# Exploring substitutions in a nanobody against a cyanovirin-N domain

The target is a bacterial cyanovirin-N domain-containing protein.

Target sequence: MSTFIPGGSYAKTSKGIKSTLFCQSKKRNQTSIPAELDLTTLSQANVENLDGYLVNQPGSAAPKGYVPGGSYAITSTGEVVILSAQCQKKDQSWQYSTLDITHLASGKTLSNIDGVLTVD

Starting nanobody, numbered sequentially: QVQLVESGGGLVQAGGSLRLSCAASGFDLSKYHAAWFRRAPGKEREFVAAIIVYPGITFYTDSVKGRFTISRDHAKNTVSLQMNSLRPEDTAVYYCATGDSLDDYEYWGQGTRVTVSA

All structures and binding effects here are computed and would need confirming by experiment.

## Variant 1

The nanobody receives aspartate in place of His33, glycine in place of Tyr54 and tryptophan in place of Tyr105. In CDR1, His33 touches target Phe22 and hydrogen-bonds to target Glu36. In CDR2, Tyr54 covers target Phe22, Ile82, Tyr96 and Thr98, while CDR3's Tyr105 grazes target Pro34.

Predicted affinity turns out much lower, so the starting design remains the running best. Asp33 probably repels target Glu36, Gly54 gives up almost all contact, and Trp105 finds no steady partner.

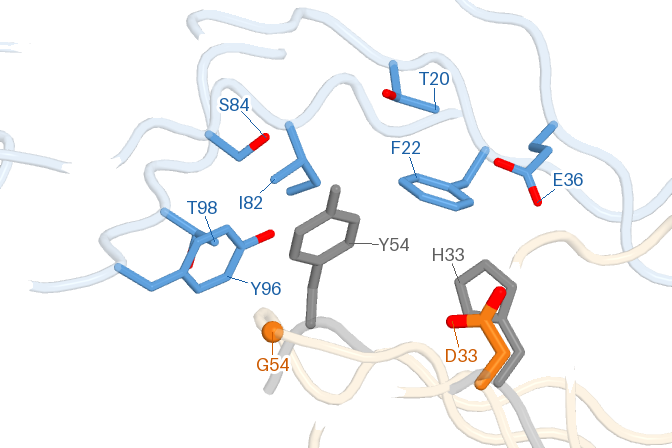
Glycine in place of Tyr54 and aspartate in place of His33 (old side chains gray, new orange), near target Phe22, Glu36 and Tyr96 (blue). Throughout, dashed lines are the polar contacts of just the one model drawn; the description keeps to bonds found in a majority of the models.

## Variant 2

This variant has arginine in place of Lys31, arginine in place of His33 and valine in place of Ile52. Lys31 lacks steady contact, His33 meets target Phe22 and Glu36, and Ile52 touches target Phe22.

For predicted binding, the combination is beneficial, and it becomes the running best. Arg31 reaches target Tyr96, Arg33 and Val52 both touch target Phe22, and Arg33 forms a salt bridge with target Glu36. That pairing plausibly outweighs repulsion from nearby target Lys18, although no substitution is tested alone.

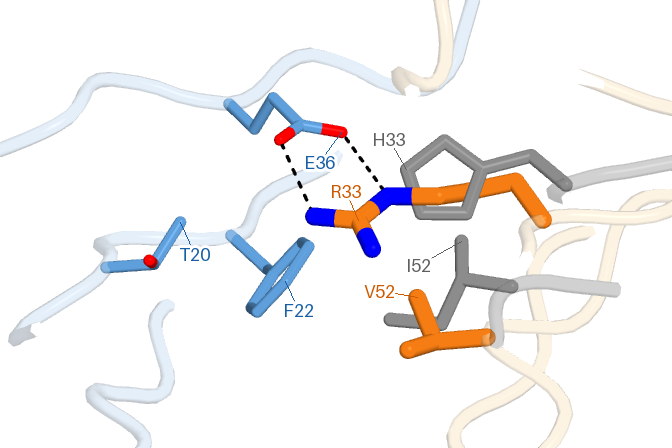
Arginine in place of His33 and valine in place of Ile52, near target Phe22 and Glu36.

## Variant 3

Next come alanine in place of Val52, histidine in place of Tyr54 and threonine in place of Asp103. The old residues touch target Phe22, Tyr96 and Tyr53, respectively.

Due to these substitutions, the modelled interaction is severely undermined. All three positions still reach the target, but Arg31, Arg33 and Pro55 each lose a contact, suggesting disturbed packing nearby.

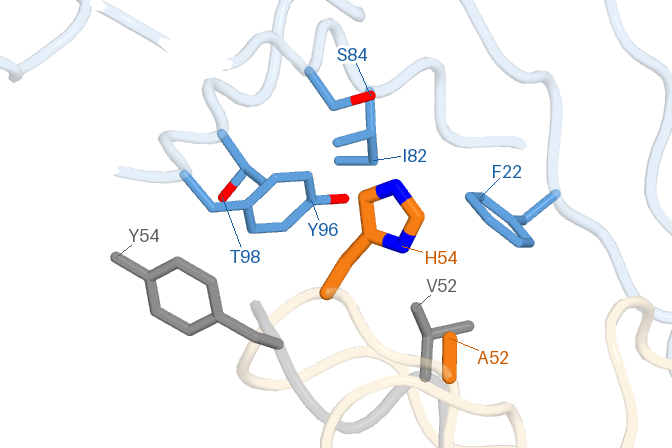
Histidine in place of Tyr54 and alanine in place of Val52, near target Phe22 and Ile82.

## Variant 4

Leucine in place of Tyr54 accompanies glutamine in place of Phe59. Tyr54 rests against target Tyr96, and Phe59 against target Cys23, Gln24 and Pro34.

This mutant looks like a large step backward in the predictions. It cannot be placed reliably on the target, perhaps because CDR2 loses two aromatic surfaces.

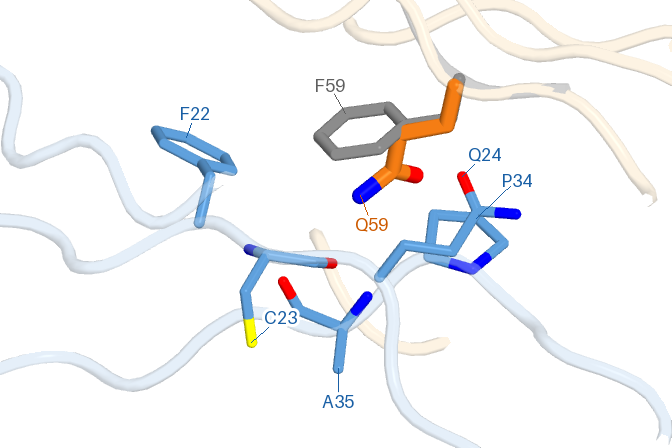
Glutamine in place of Phe59, overlaid on the earlier pose near target Gln24 and Pro34.

## Variant 5

CDR1 takes asparagine in place of Arg31, which touches target Tyr96, and aspartate in place of Arg33, which pairs with target Glu36.

What this does is sharply reduce predicted binding. Asn31 makes no lasting contact, and Asp33 sets a negative charge beside the target's glutamate, probably turning attraction into repulsion.

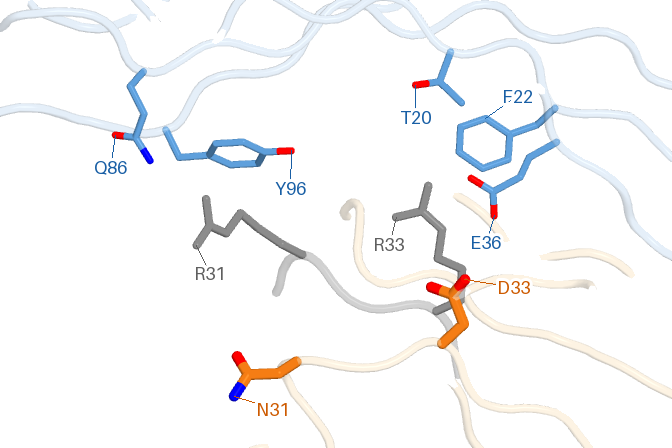
Aspartate in place of Arg33 and asparagine in place of Arg31, near target Glu36 and Tyr96.

## Variant 6

Asparagine in place of Arg31 now joins tyrosine in place of Arg33 and leucine in place of Ile57. The arginines engage target Tyr96, Phe22 and Glu36, while Ile57 touches target Phe22 and Ile82.

Computed affinity turns out far lower. Asn31 loses target Tyr96, and Leu57 loses target Ile82. Tyr33 hydrogen-bonds to target Glu36, which may be a poor replacement for a salt bridge.

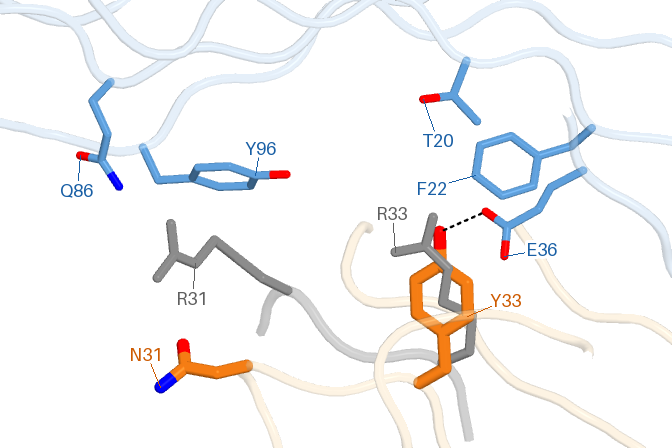
Tyrosine in place of Arg33 and asparagine in place of Arg31, near target Glu36 and Tyr96.

## Variant 7

Serine in place of Pro55 comes with tyrosine in place of Leu102. Pro55 meets target Ile82 and Thr98, while CDR3's Leu102 nestles against target Phe22, Pro34, Ala35 and Glu36.

As far as predicted binding goes, the pair is highly detrimental. No dependable complex emerges, possibly because both substitutions bring hydroxyls to largely nonpolar surfaces.

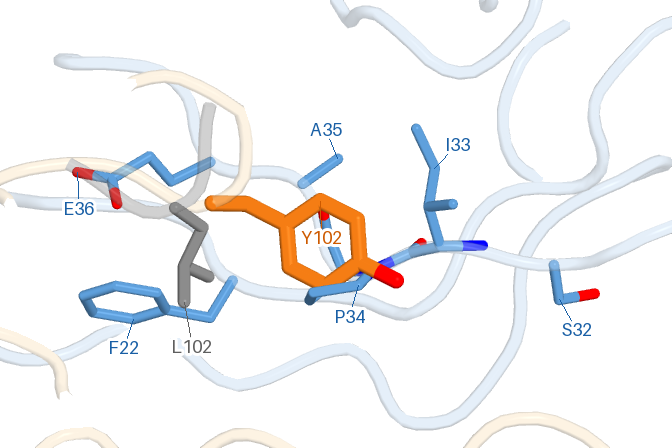
Tyrosine in place of Leu102, overlaid on the earlier pose near target Phe22 and Pro34.

## Variant 8

Asparagine in place of both Pro55 and Leu102 alters the same contacts, around target Ile82 and Phe22 respectively.

With these amides, the predicted interaction is badly undermined. The binding geometry is again uncertain, consistent with a preference for hydrophobic side chains at one or both positions.

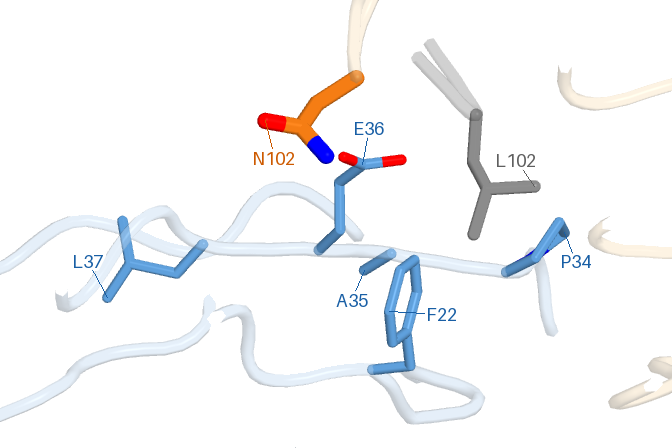
Asparagine in place of Leu102, overlaid on the earlier pose near target Phe22 and Ala35.

## Variant 9

Asparagine in place of Arg31 and histidine in place of Tyr54 change two residues that touch target Tyr96.

In the predictions, this mutant looks like a wash, and it is not carried forward. Asn31 only brushes that tyrosine, while His54 touches both it and target Thr98. This tolerance suggests that the accompanying substitutions drive the losses in variants 3, 5 and 6.

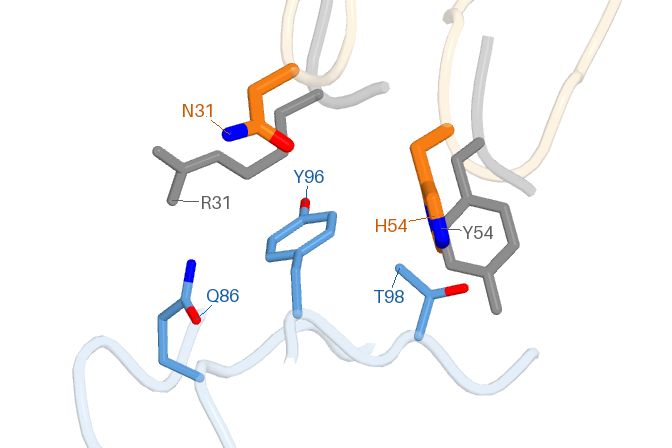
Histidine in place of Tyr54 and asparagine in place of Arg31, near target Tyr96 and Thr98.

## Variant 10

This variant has serine in place of Ala50, which grazes target Pro34, and proline in place of Asp103, which touches target Tyr53.

The effect is to reduce expected binding greatly. There is no trustworthy pose to explain why, though proline may distort the CDR3 backbone.

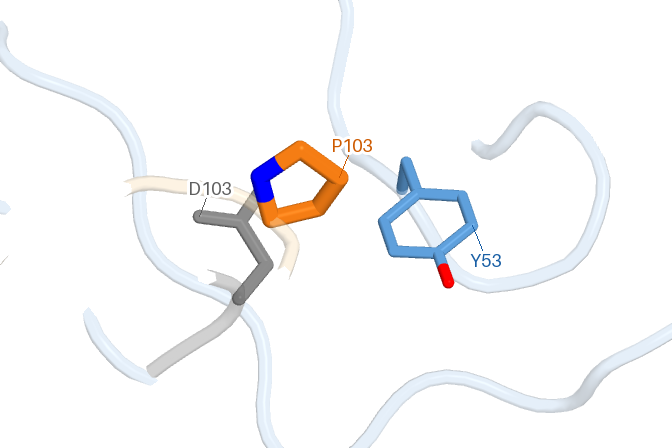
Proline in place of Asp103, near target Tyr53.

## Variant 11

Threonine in place of Arg31 joins asparagine in place of Ile57 and isoleucine in place of Phe59. Arg31 touches target Tyr96, Ile57 target Phe22 and Ile82, and Phe59 target Cys23, Gln24 and Pro34.

Predicted affinity turns out much lower. The nanobody finds no convincing placement, perhaps because CDR2 loses hydrophobic surface.

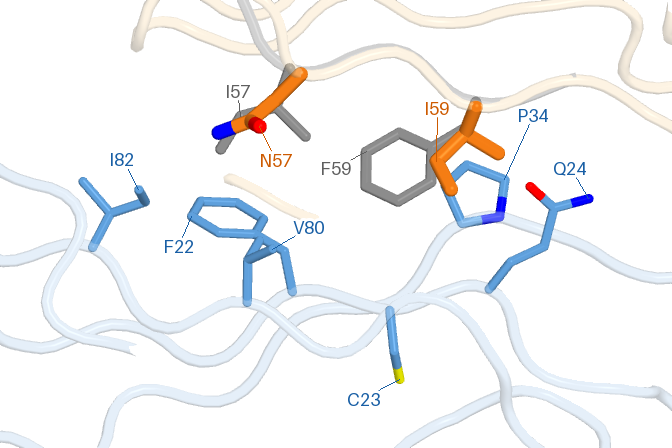
Isoleucine in place of Phe59 and asparagine in place of Ile57, overlaid on the earlier pose near target Phe22 and Pro34.

## Variant 12

CDR2 takes isoleucine in place of Pro55 and leucine in place of Ile57. Pro55 contacts target Ile82 and Thr98, and Ile57 target Phe22 and Ile82.

For modelled binding, the pair is beneficial, giving a new running best. Ile55 keeps proline's partners, Leu57 keeps target Phe22, and Tyr54 gains a hydrogen bond to the backbone of target Tyr96. The loop may settle more comfortably while staying hydrophobic.

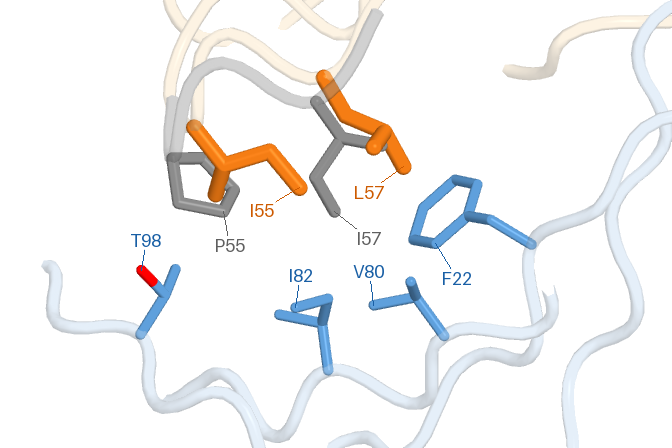
Isoleucine in place of Pro55 and leucine in place of Ile57, near target Phe22, Ile82 and Thr98.

## Variant 13

The substitutions are asparagine in place of Arg31, histidine in place of Arg33, isoleucine in place of Val52 and tryptophan in place of Tyr105. Arg33 pairs with target Glu36 and, like Val52, touches target Phe22. The other two currently lack steady contacts.

This mutant looks like a predicted step backward. Ile52 retains target Phe22, and Asn31 and Trp105 remain unengaged. His33 scarcely reaches target Glu36, making the lost salt bridge the likeliest cause.

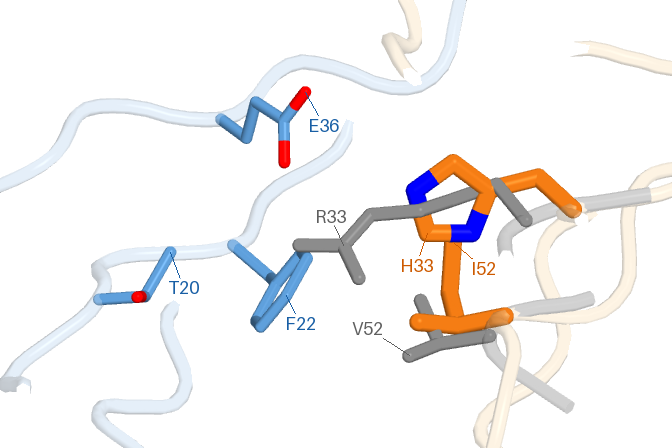
Histidine in place of Arg33 and isoleucine in place of Val52, near target Phe22 and Glu36.

## Variant 14

Leucine in place of Tyr54 accompanies isoleucine in place of Leu102 and tryptophan in place of Asp103. Tyr54 engages target Tyr96 and Thr98, Leu102 target Phe22 and Pro34 through Glu36, and Asp103 target Tyr53.

What these substitutions do is reduce predicted binding. Leu54 loses the hydrogen bond to target Tyr96, and Ile102 loses target Phe22. Trp103 adds target Ala35, apparently without compensating.

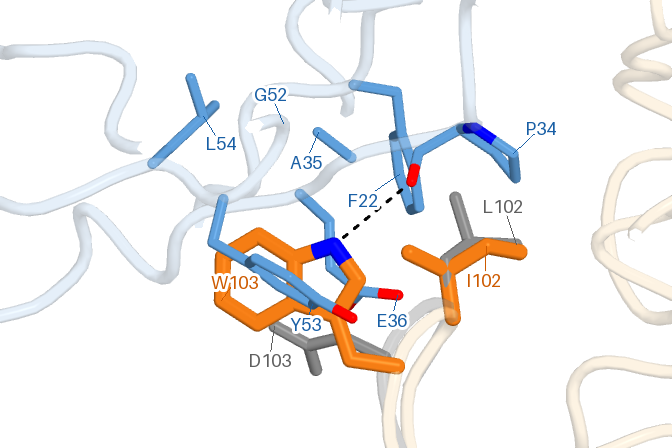
Isoleucine in place of Leu102 and tryptophan in place of Asp103, near target Phe22, Ala35 and Tyr53.

## Variant 15

Lysine in place of Ala50 comes with tryptophan in place of Phe59. Ala50 grazes target Pro34, while Phe59 lies against target Cys23 and Pro34.

Computed affinity turns out far lower. Both larger residues touch target Pro34, but in the framework Phe47 loses target Ile33 and Tyr60 loses its backbone hydrogen bond to target Gln24. The extra bulk may wedge this edge apart.

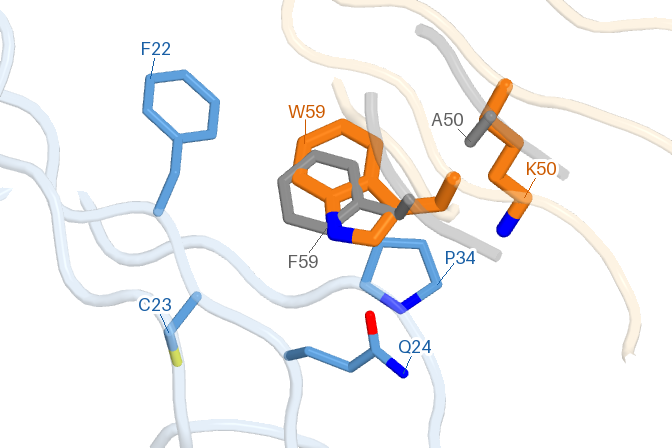
Tryptophan in place of Phe59 and lysine in place of Ala50, near target Gln24 and Pro34.

## Variant 16

Next are methionine in place of Arg33, asparagine in place of Leu102 and valine in place of Asp103. Arg33 and Leu102 both engage target Phe22 and Glu36, and Asp103 touches target Tyr53.

For predicted binding, the set is strongly detrimental. Val103 keeps its partner, and Asn102 hydrogen-bonds to the target backbone at Pro34 and Gly52. However, Asn102 leaves target Phe22 and Met33 cannot form a salt bridge, losses that probably dominate.

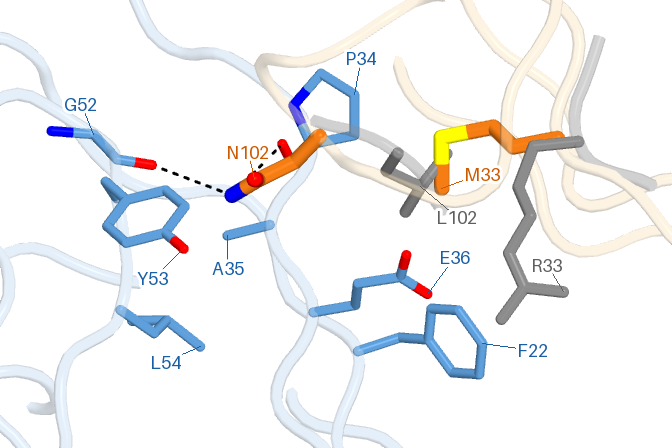
Asparagine in place of Leu102 and methionine in place of Arg33, near target Phe22, Pro34 and Glu36.

## Variant 17

This variant combines asparagine in place of Arg31, histidine in place of Arg33, and isoleucine in place of both Val52 and Val53. Only Arg33 and Val52 have steady contacts, sharing target Phe22, with Arg33 also engaging target Glu36.

Due to these changes, the modelled interaction is greatly undermined. Ile52 keeps its contact, but Asn31 and Ile53 add none. The salt bridge and Leu102's backbone hydrogen bond to target Glu36 both disappear, plausibly explaining the drop.

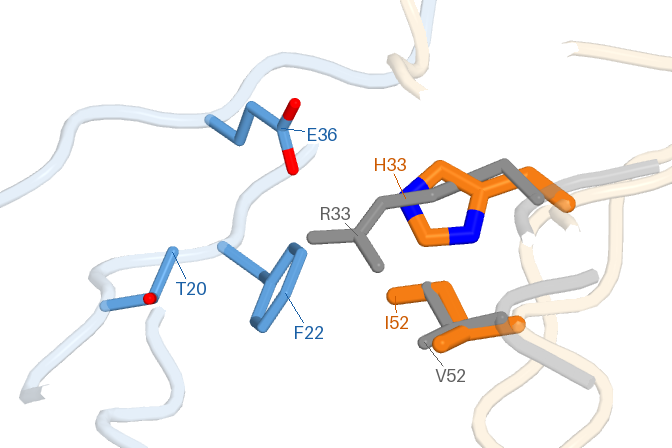
Histidine in place of Arg33 and isoleucine in place of Val52, beside target Thr20, Phe22 and Glu36.

## Variant 18

Threonine in place of Asp28 joins phenylalanine in place of Leu102 and lysine in place of both Asp100 and Asp103. Asp28 has no steady partner, Asp100 grazes target Glu36, Leu102 meets target Phe22 and Pro34 through Glu36, and Asp103 touches target Tyr53.

This mutant looks like an improvement in the predictions and becomes the running best. The substituted positions keep the same contacts, and Ala50 now rests on target Pro34. Phenylalanine may fill its site better, or a more positive CDR3 may suit target Glu36, but the contacts cannot separate these explanations.

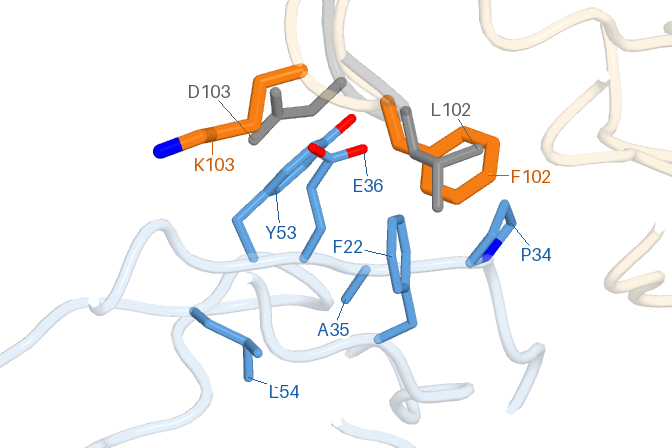
Phenylalanine in place of Leu102 and lysine in place of Asp103, near target Phe22, Glu36 and Tyr53.

## Variant 19

Glutamine in place of both Arg33 and Leu57 accompanies methionine in place of Phe102. All three old residues touch target Phe22, and Arg33 and Phe102 also engage target Glu36.

What this does is reduce predicted binding drastically. No reliable arrangement emerges, perhaps because the salt bridge and hydrophobic packing are disrupted together.

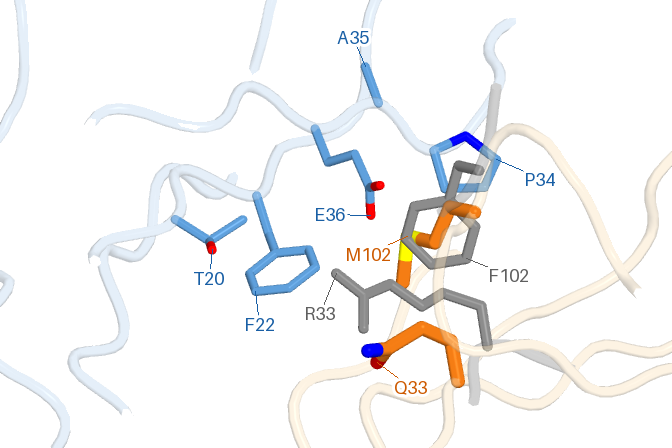
Methionine in place of Phe102 and glutamine in place of Arg33, near target Phe22 and Glu36.

## What the predictions favor

The overall best is variant 18, which also carries the substitutions of variants 2 and 12. It is predicted to bind far better than the starting nanobody, and its interface is modelled with confidence.

Final sequence: QVQLVESGGGLVQAGGSLRLSCAASGFTLSRYRAAWFRRAPGKEREFVAAIVVYIGLTFYTDSVKGRFTISRDHAKNTVSLQMNSLRPEDTAVYYCATGKSFKDYEYWGQGTRVTVSA

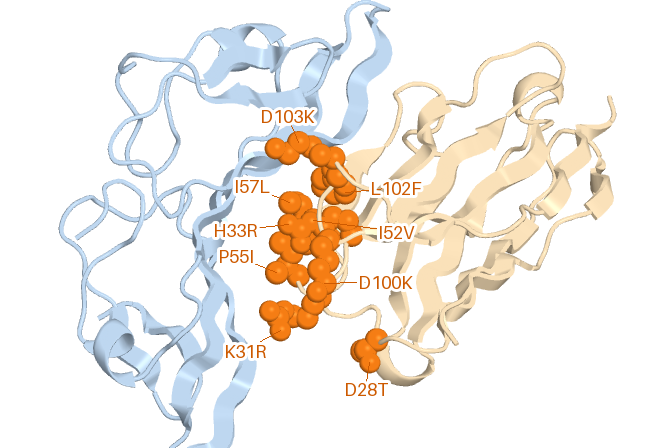
The final complex, with the target pale blue, the nanobody pale orange and side chains that differ from the start as orange spheres.

The predictions favor a binder organized around target Phe22 and Glu36. Arginine at binder position 33 touches the ring and pairs with the acid, and every variant replacing it fares worse. Position 102 suits leucine or phenylalanine, which covers target Phe22, Pro34 and Ala35 while its backbone hydrogen-bonds to target Glu36.

In CDR2, the favored design sets hydrophobic Val52 and Leu57 against target Phe22, Ile55 against target Ile82 and Thr98, and Phe59 and small Ala50 against target Pro34. Tyr54 hydrogen-bonds to target Tyr96, although histidine is tolerated in an earlier design, as is asparagine at binder position 31.

The predictions disfavor an acid at binder position 33, polar side chains at 55, 57 and 102, and added bulk at 50 and 59, which appears to cost the framework contacts of Phe47 and Tyr60. Because every variant changes several residues, each of these preferences remains an inference.